# Mutating a nanobody against a Crp/Fnr family regulator

The target is a Crp/Fnr family transcriptional regulator from Burkholderiales.

Target sequence: MPNRIIDDIDKVALLKQSWLEGYPDQVVEDAAACASLRAVEDGTLLHARGAEADGFYTIARGAVRFTRTTADGHATTIAVLDAPSCFGEISLFDGLPRSHDGHASGPTVLLFHAKTDFQRLLARHPAIYECFAKMLCLRLRTTFDLVEEAATAPLPQRLARRMLELAHIAPSAMNVATLARGREVPLTQEELGHLLGKSRQSIAKLLRQWEQNGLVKTKYGRVSIRQPQSLGRIAYPERTTVQRKAAPSMSHDTRDDKDSP

Starting nanobody, numbered sequentially along the chain: QLQLVESGGGLVQAGGSLRLSCTASGRAYVMGWFRQGPGKEREFVARIWANGSSTYYADSVKGRFTISRDNAKNTLYLQMNSLKSEDTAVYYCAAKFPRGLLNPFRYSSWGKGTRVTVSS

The predicted pose of the binder on its target:
Amino acid sequence: MPNRIIDDIDKVALLKQSWLEGYPDQVVEDAAACASLRAVEDGTLLHARGAEADGFYTIARGAVRFTRTTADGHATTIAVLDAPSCFGEISLFDGLPRSHDGHASGPTVLLFHAKTDFQRLLARHPAIYECFAKMLCLRLRTTFDLVEEAATAPLPQRLARRMLELAHIAPSAMNVATLARGREVPLTQEELGHLLGKSRQSIAKLLRQWEQNGLVKTKYGRVSIRQPQSLGRIAYPERTTVQRKAAPSMSHDTRDDKDSP
Amino acid sequence: QLQLVESGGGLVQAGGSLRLSCTASGRAYVMGWFRQGPGKEREFVARIWANGSSTYYADSVKGRFTISRDNAKNTLYLQMNSLKSEDTAVYYCAAKFPRGLLNPFRYSSWGKGTRVTVSS
């Protein structure tokens, strides 16, 4: 990638937008000083499942796709992270190997802290552990929600939620023509099926229904969101007015909105 | 998706004060304010965590703006004092609502914005 792209990246500004938001300037400056920028091409392997941790990554531009082989032998995308997200801390904290393959998705610029530099940084500034504790709490609660959703939410809600989340991952240089065509989801229908534990046929059937209603557009095995507000209502429906049978006063509660796939 | 609705924008003279509100359809871990001035990129203003005590401000507003939230009402506030012409912008309420695969460092829900004009 051209050096001009790297030269436009302010390491201090990136860290302030990411895991060091709200930290003293000295902490941010020390973190920036021991990290280097790396420009990588689409498809570059950053993590290999089973490999020892090499360091800690912060995404300055672009995205990283994490994959894992499922029990049925297919590789599937389990996460796509974009700027200003970070990754690689878990193996540095617990000493276990990388749990996923990670590849650059499109041209990507990363801020890299080598393992020893990251460890020294945390030793010098132990307050940094608080940001990782908060981040891991958020990710853990998200994992609980995903487990519950997989058990209780119907497929249309789950698919709409994943599509809206994934479509937020956009190239850093999105243009007006791309916006007019809608946001493309960076997974195929088959990959969405693997992600949701459903057949490609179930995914395709639902997407055809949504395409007939103008919510999405399919092209070349991909899908784009045309009406994100309408899809959002499917993903997170307003609570239905389902009043629980109870005493007339004070017994009304929030609506139940559970459905099953 | 968290729904966010801003209010309280308007015309105010330099040196004056204005209070913005943002009502949310649910409770988010982080809520914040961003702004976009004429011909400028959207920029960060302030954010606050759900616990109410972890606040952070852009340097350009530190000391003049105060972010707060009322979790019982799911409402975020921005008290803007000592306003300058440079504060003229559309102000956006935003939230980090990390569900599913969402990036926990990216604001995933956005309001439509409320316009603040500071005249001298």

All structures here are computed, and every effect on binding is a prediction that no experiment has tested.

## Trial 1: F105R

Q: What happens when the binder's aromatic F105 becomes a positively charged arginine?

A: Predicted affinity decreases sharply. F105 rests against target residues S18, W19, P84, S85, C86 and M135, whereas the arginine variant cannot be placed reliably on the target. This uncharged patch probably suits a ring and offers little to compensate for burying a charge. The starting design remains the parent sequence.

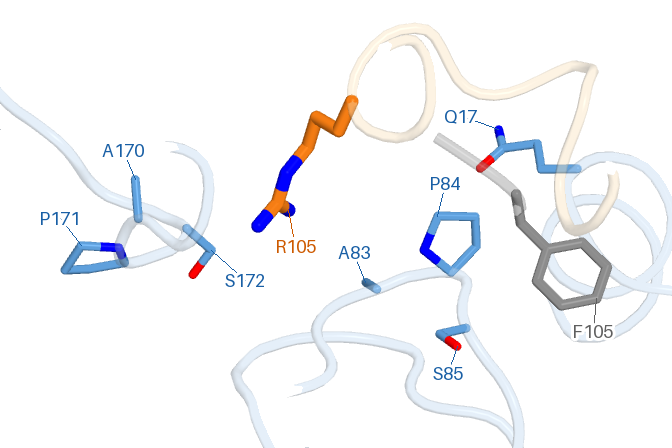
F105R is overlaid on the parent pose near target P84 and S85, with the old side chain gray, the new one orange and target residues blue. Each close-up shows one of several predicted models, with close polar atoms joined by dashes; the text counts only contacts that most of the models share.

## Trial 2: W49F

Q: How does the binder fare with W49F, which trades one aromatic side chain for a smaller one?

A: It ranks higher and becomes the parent sequence. Both rings lie against target K134, a residue whose long hydrocarbon stem can support an aromatic face. Since the partner is the same, the contacts do not explain the gain.

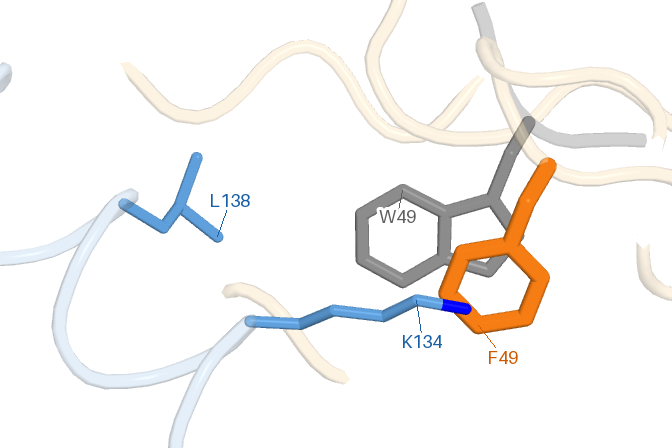
W49F is shown beside target K134 and L138.

## Trial 3: F105A

Q: What does trimming binder F105 to alanine do?

A: The variant ranks far lower and is set aside. No dependable binding pose emerges once a methyl group replaces the ring that meets target W19, M135 and their neighbors. Alanine adds no charge, so the loss of bulky packing seems sufficient to unsettle the interface.

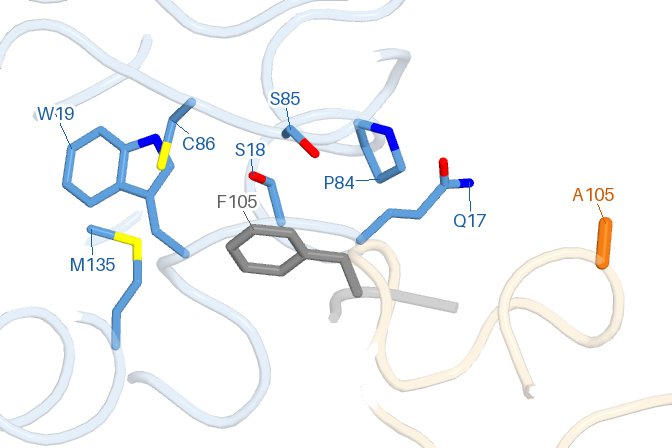
F105A is overlaid on the parent pose among target W19, P84, C86 and M135.

## Trial 4: F49K, L102N and P104Q

Q: Suppose the binder becomes more polar through F49K, L102N and P104Q. What follows?

A: The combination is predicted to be very harmful, and the parent sequence stays. In the parent, F49 meets target K134, L102 leans on target E165, and P104 grazes target S85 and L138. The variant's placement is uncertain. Repulsion between lysines, lost leucine packing or a looser loop without proline could each contribute, but the trial cannot separate them.

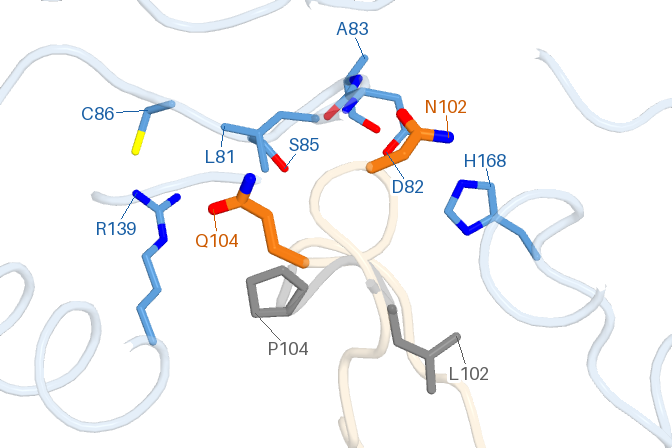
L102N and P104Q are overlaid on the parent pose near target D82, S85 and H168.

## Trial 5: L102K

Q: What if binder L102 alone changes, this time to lysine?

A: L102K ranks worse, so leucine stays. Like leucine, the lysine lies against target E165, but it forms no salt bridge despite the opposite charges. The binder shifts, gaining contacts from F44 to target E21 and G22 and a hydrogen bond from S54 to target E130. It loses Y56's contact with target E21 and L101's backbone hydrogen bond to target E165. Leucine may seat this loop better.

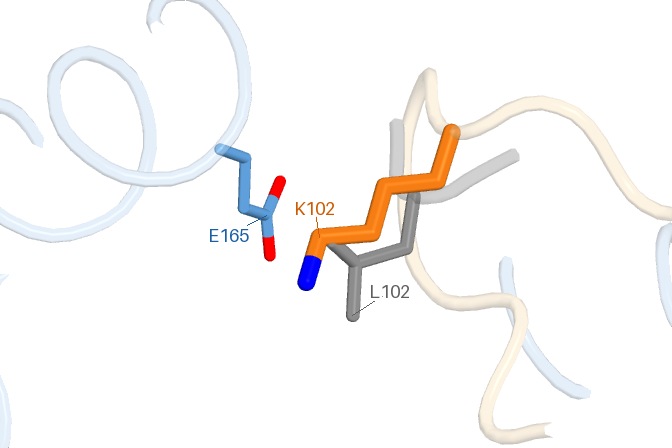
L102K is shown next to target E165.

## Trial 6: Y56K

Q: How does replacing binder Y56 with lysine affect the design?

A: The mutation is predicted to be harmless, ranking about level, and the parent sequence keeps tyrosine. Y56 rests on target E21 and G22, while K56 lies along target G22 and Y23 and forms a salt bridge with E130. In the shifted pose, binder F44 reaches target E21 and G22, but binder D59 approaches the similarly negative target D25. These gains and costs may cancel.

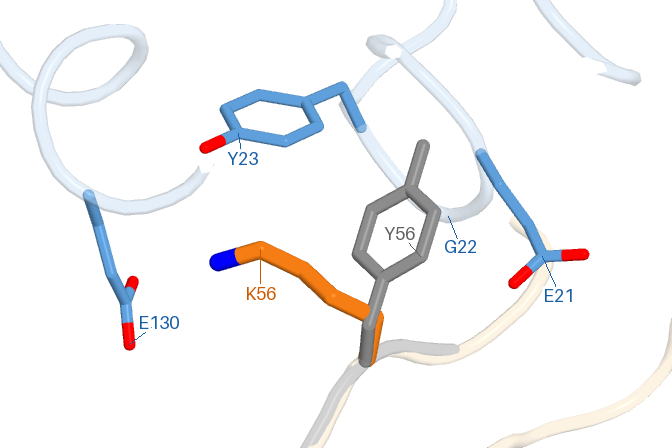
Y56K is shown near target E21, G22, Y23 and E130, with the parent overlaid on the new pose.

## Trial 7: R47E, F105Q and S108T

Q: Where does a binder carrying R47E, F105Q and S108T rank?

A: It ranks far below the parent sequence and is dropped, with no trustworthy pose to inspect. R47E puts a negative charge where arginine forms a salt bridge with target E21. F105Q removes the ring from the patch around target W19 and M135, while S108 has no consistent target partner to lose. The first two mutations are plausible causes, though neither is isolated here.

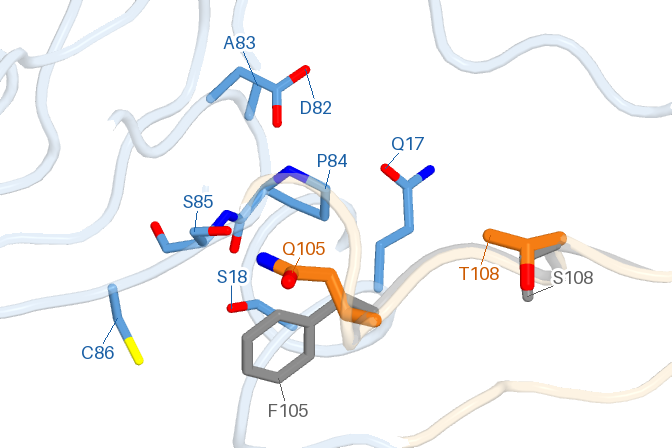
F105Q and S108T are overlaid on the parent pose near target S18, D82, P84 and C86.

## Trial 8: N103S

Q: What comes of exchanging binder N103 for serine, another small polar residue?

A: Predicted affinity decreases greatly, and asparagine is retained. N103 hydrogen-bonds to the backbone of target D82 and A83, with further bonds to D82 and S85. With serine, the model finds no convincing pose. A shorter hydroxyl side chain probably cannot reproduce the reach and geometry of the amide.

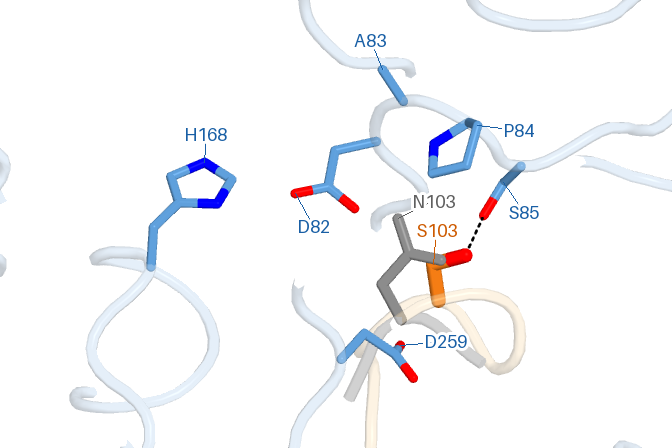
N103S is shown with target D82, A83 and S85.

## Trial 9: G100Y

Q: What happens when G100Y adds an aromatic side chain to the binder's long CDR3 loop?

A: The design ranks lower, leaving the parent sequence unchanged. G100 only skims target T142, L146, R162 and E165, and tyrosine likewise just brushes T142, R162 and E165. As the pose moves, binder P98 trades packing on target L138 for a backbone hydrogen bond to T142, and binder N103 settles against target S85. Binder L101 loses its backbone bond to target E165. The ring seems to displace the loop without finding firm packing of its own.

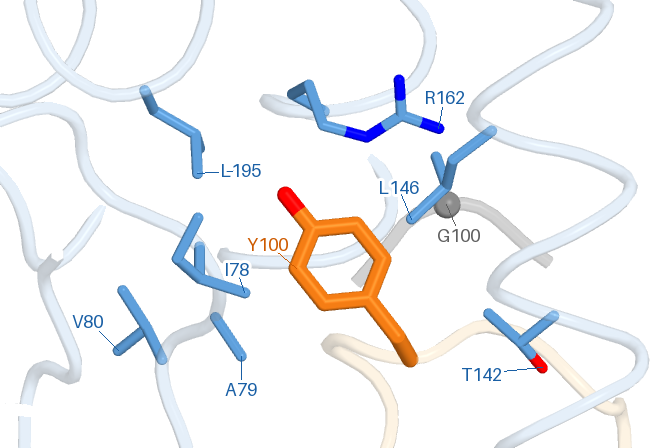
G100Y is shown near target T142, L146 and R162, with the parent overlaid on the new pose.

## Trial 10: Y29L, R47K and F105W

Q: How does the binder respond to Y29L, R47K and F105W together?

A: Predicted affinity increases, and all three mutations enter the parent sequence. L29 keeps tyrosine's contact with target L138. K47 preserves the salt bridge to target E21 and exchanges packing there for a hydrogen bond to its backbone. W105 covers much the same patch as phenylalanine, meeting target S18, W19, S85, C86 and M135.

The pose also adjusts, bringing binder F44 onto target E21 and G22, while binder Y56 leaves target E21 and gains Y23. Each mutation preserves the chemistry its site appears to need, but none can take the credit alone.

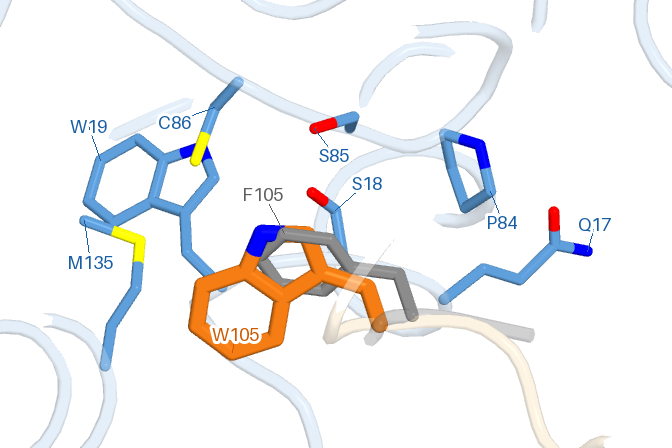
F105W is shown among target S18, W19, S85, C86 and M135.

## Trial 11: Y56E

Q: What does glutamate do in place of binder Y56?

A: Y56E ranks much worse and is discarded. Tyrosine lies against target G22 and Y23 and hydrogen-bonds to E130, while glutamate makes only glancing contact with target E21, G22, Y23 and K134. The binder shifts, losing K47's bond to the target E21 backbone and L102's packing on target E165. Since lysine is tolerated here in an earlier parent, negative charge near target E21 and E130 is a likelier cause than ring loss alone.

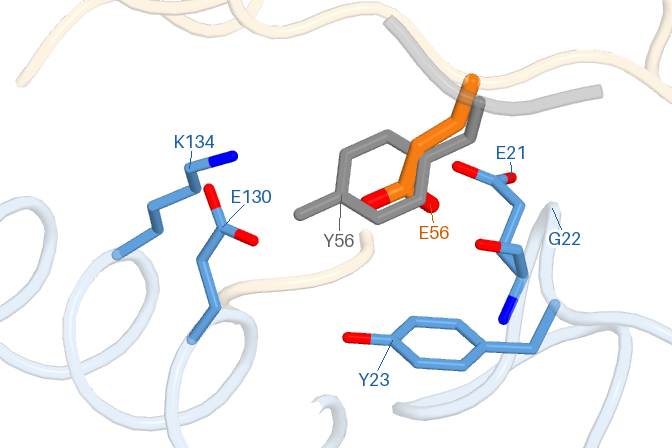
Y56E is shown with target E21, G22, Y23, E130 and K134.

## Trial 12: L29W

Q: And if binder L29 grows into a tryptophan?

A: L29W is predicted to be helpful and joins the parent sequence. Leucine contacts target L138, whereas the broad indole spans both K134 and L138, neighbors on one face of a helix. That wider coverage may explain the gain. The pose shifts too, so that binder K47 packs against target E21 and binder N103 stops packing against target S85, though their hydrogen bond remains.

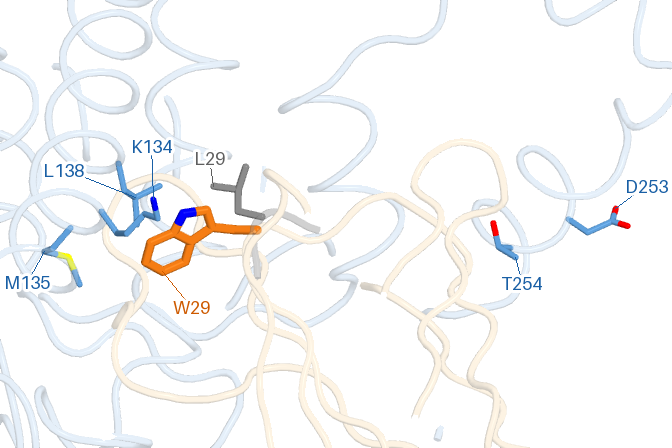
L29W is shown beside target K134, M135 and L138.

## Trial 13: S54M, G100T and N103T

Q: What is the effect of combining S54M, G100T and N103T in the binder?

A: This variant ranks far lower and is not carried forward. S54's hydrogen bonds to target E130 and K134 give way to methionine packing. N103's bonds to target D82 and S85 vanish, with threonine only grazing those residues and H168. Position 100 stays in faint contact with target T142 and E165, and the shifted binder loses L101's backbone bond to E165. Lost hydrogen bonding is a likely cause, although each mutation's share is unknown.

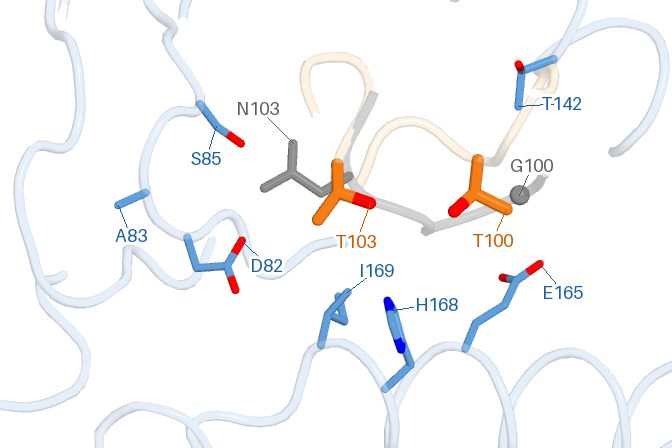
N103T and G100T are shown near target D82, S85, T142, E165 and H168.

## Trial 14: S54K

Q: How does lysine compare with serine at binder position 54?

A: Predicted affinity decreases steeply, so S54 stays. Serine hydrogen-bonds to both target E130 and K134. Lysine packs against E130 and forms a salt bridge with it, but the link to K134 disappears, and binder K47 loses its packing on target E21 as the pose moves. A small neutral hydroxyl probably suits this pair of opposite charges better than a long cation that attracts one and repels the other.

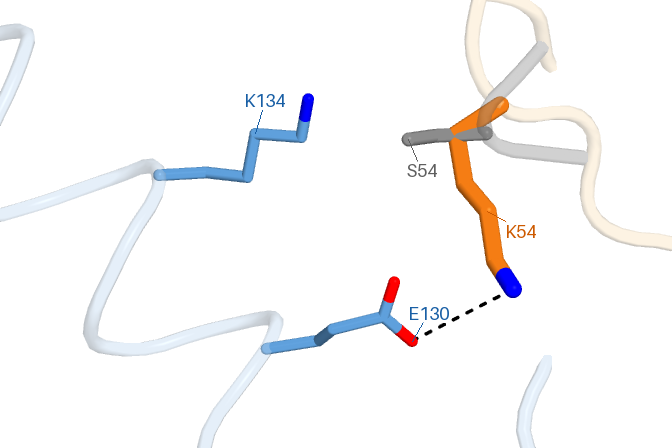
S54K is shown with target E130 and K134.

## What this target wants from a binder

The best design comes from trial 12 and carries Y29W, R47K, W49F and F105W relative to the start. It ranks far higher than the starting nanobody, and its interface is predicted with confidence.

Final sequence: QLQLVESGGGLVQAGGSLRLSCTASGRAWVMGWFRQGPGKEREFVAKIFANGSSTYYADSVKGRFTISRDNAKNTLYLQMNSLKSEDTAVYYCAAKFPRGLLNPWRYSSWGKGTRVTVSS

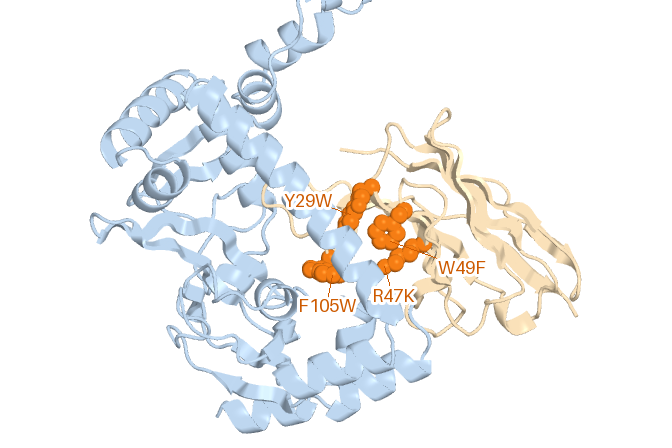
The whole final complex shows the target in pale blue and the binder in pale orange, with Y29W, R47K, W49F and F105W as orange spheres.

The predictions favor a large aromatic at binder position 105, phenylalanine or tryptophan, against the target patch around W19, C86 and M135. They also favor tryptophan at binder position 29, across target K134 and L138, and phenylalanine at 49, beside target K134.

Among polar contacts, they favor binder N103 for hydrogen bonds to target D82 and S85, binder S54 for linking target E130 and K134, and a positive side chain at binder position 47 facing target E21. Binder position 56 accepts tyrosine or lysine. Keeping binder G100 and L102 appears to help L101 hold its backbone bond to target E165. Binder L101 also packs against target R162, L166 and L195, and binder R106 pairs with target D82, although neither binder residue is varied here.

The changes to avoid in the binder, by these predictions, are removing the ring at 105, shortening N103, placing an acid at 56, adding bulk at 100, and putting lysine at 54 or 102, even with a target glutamate close by.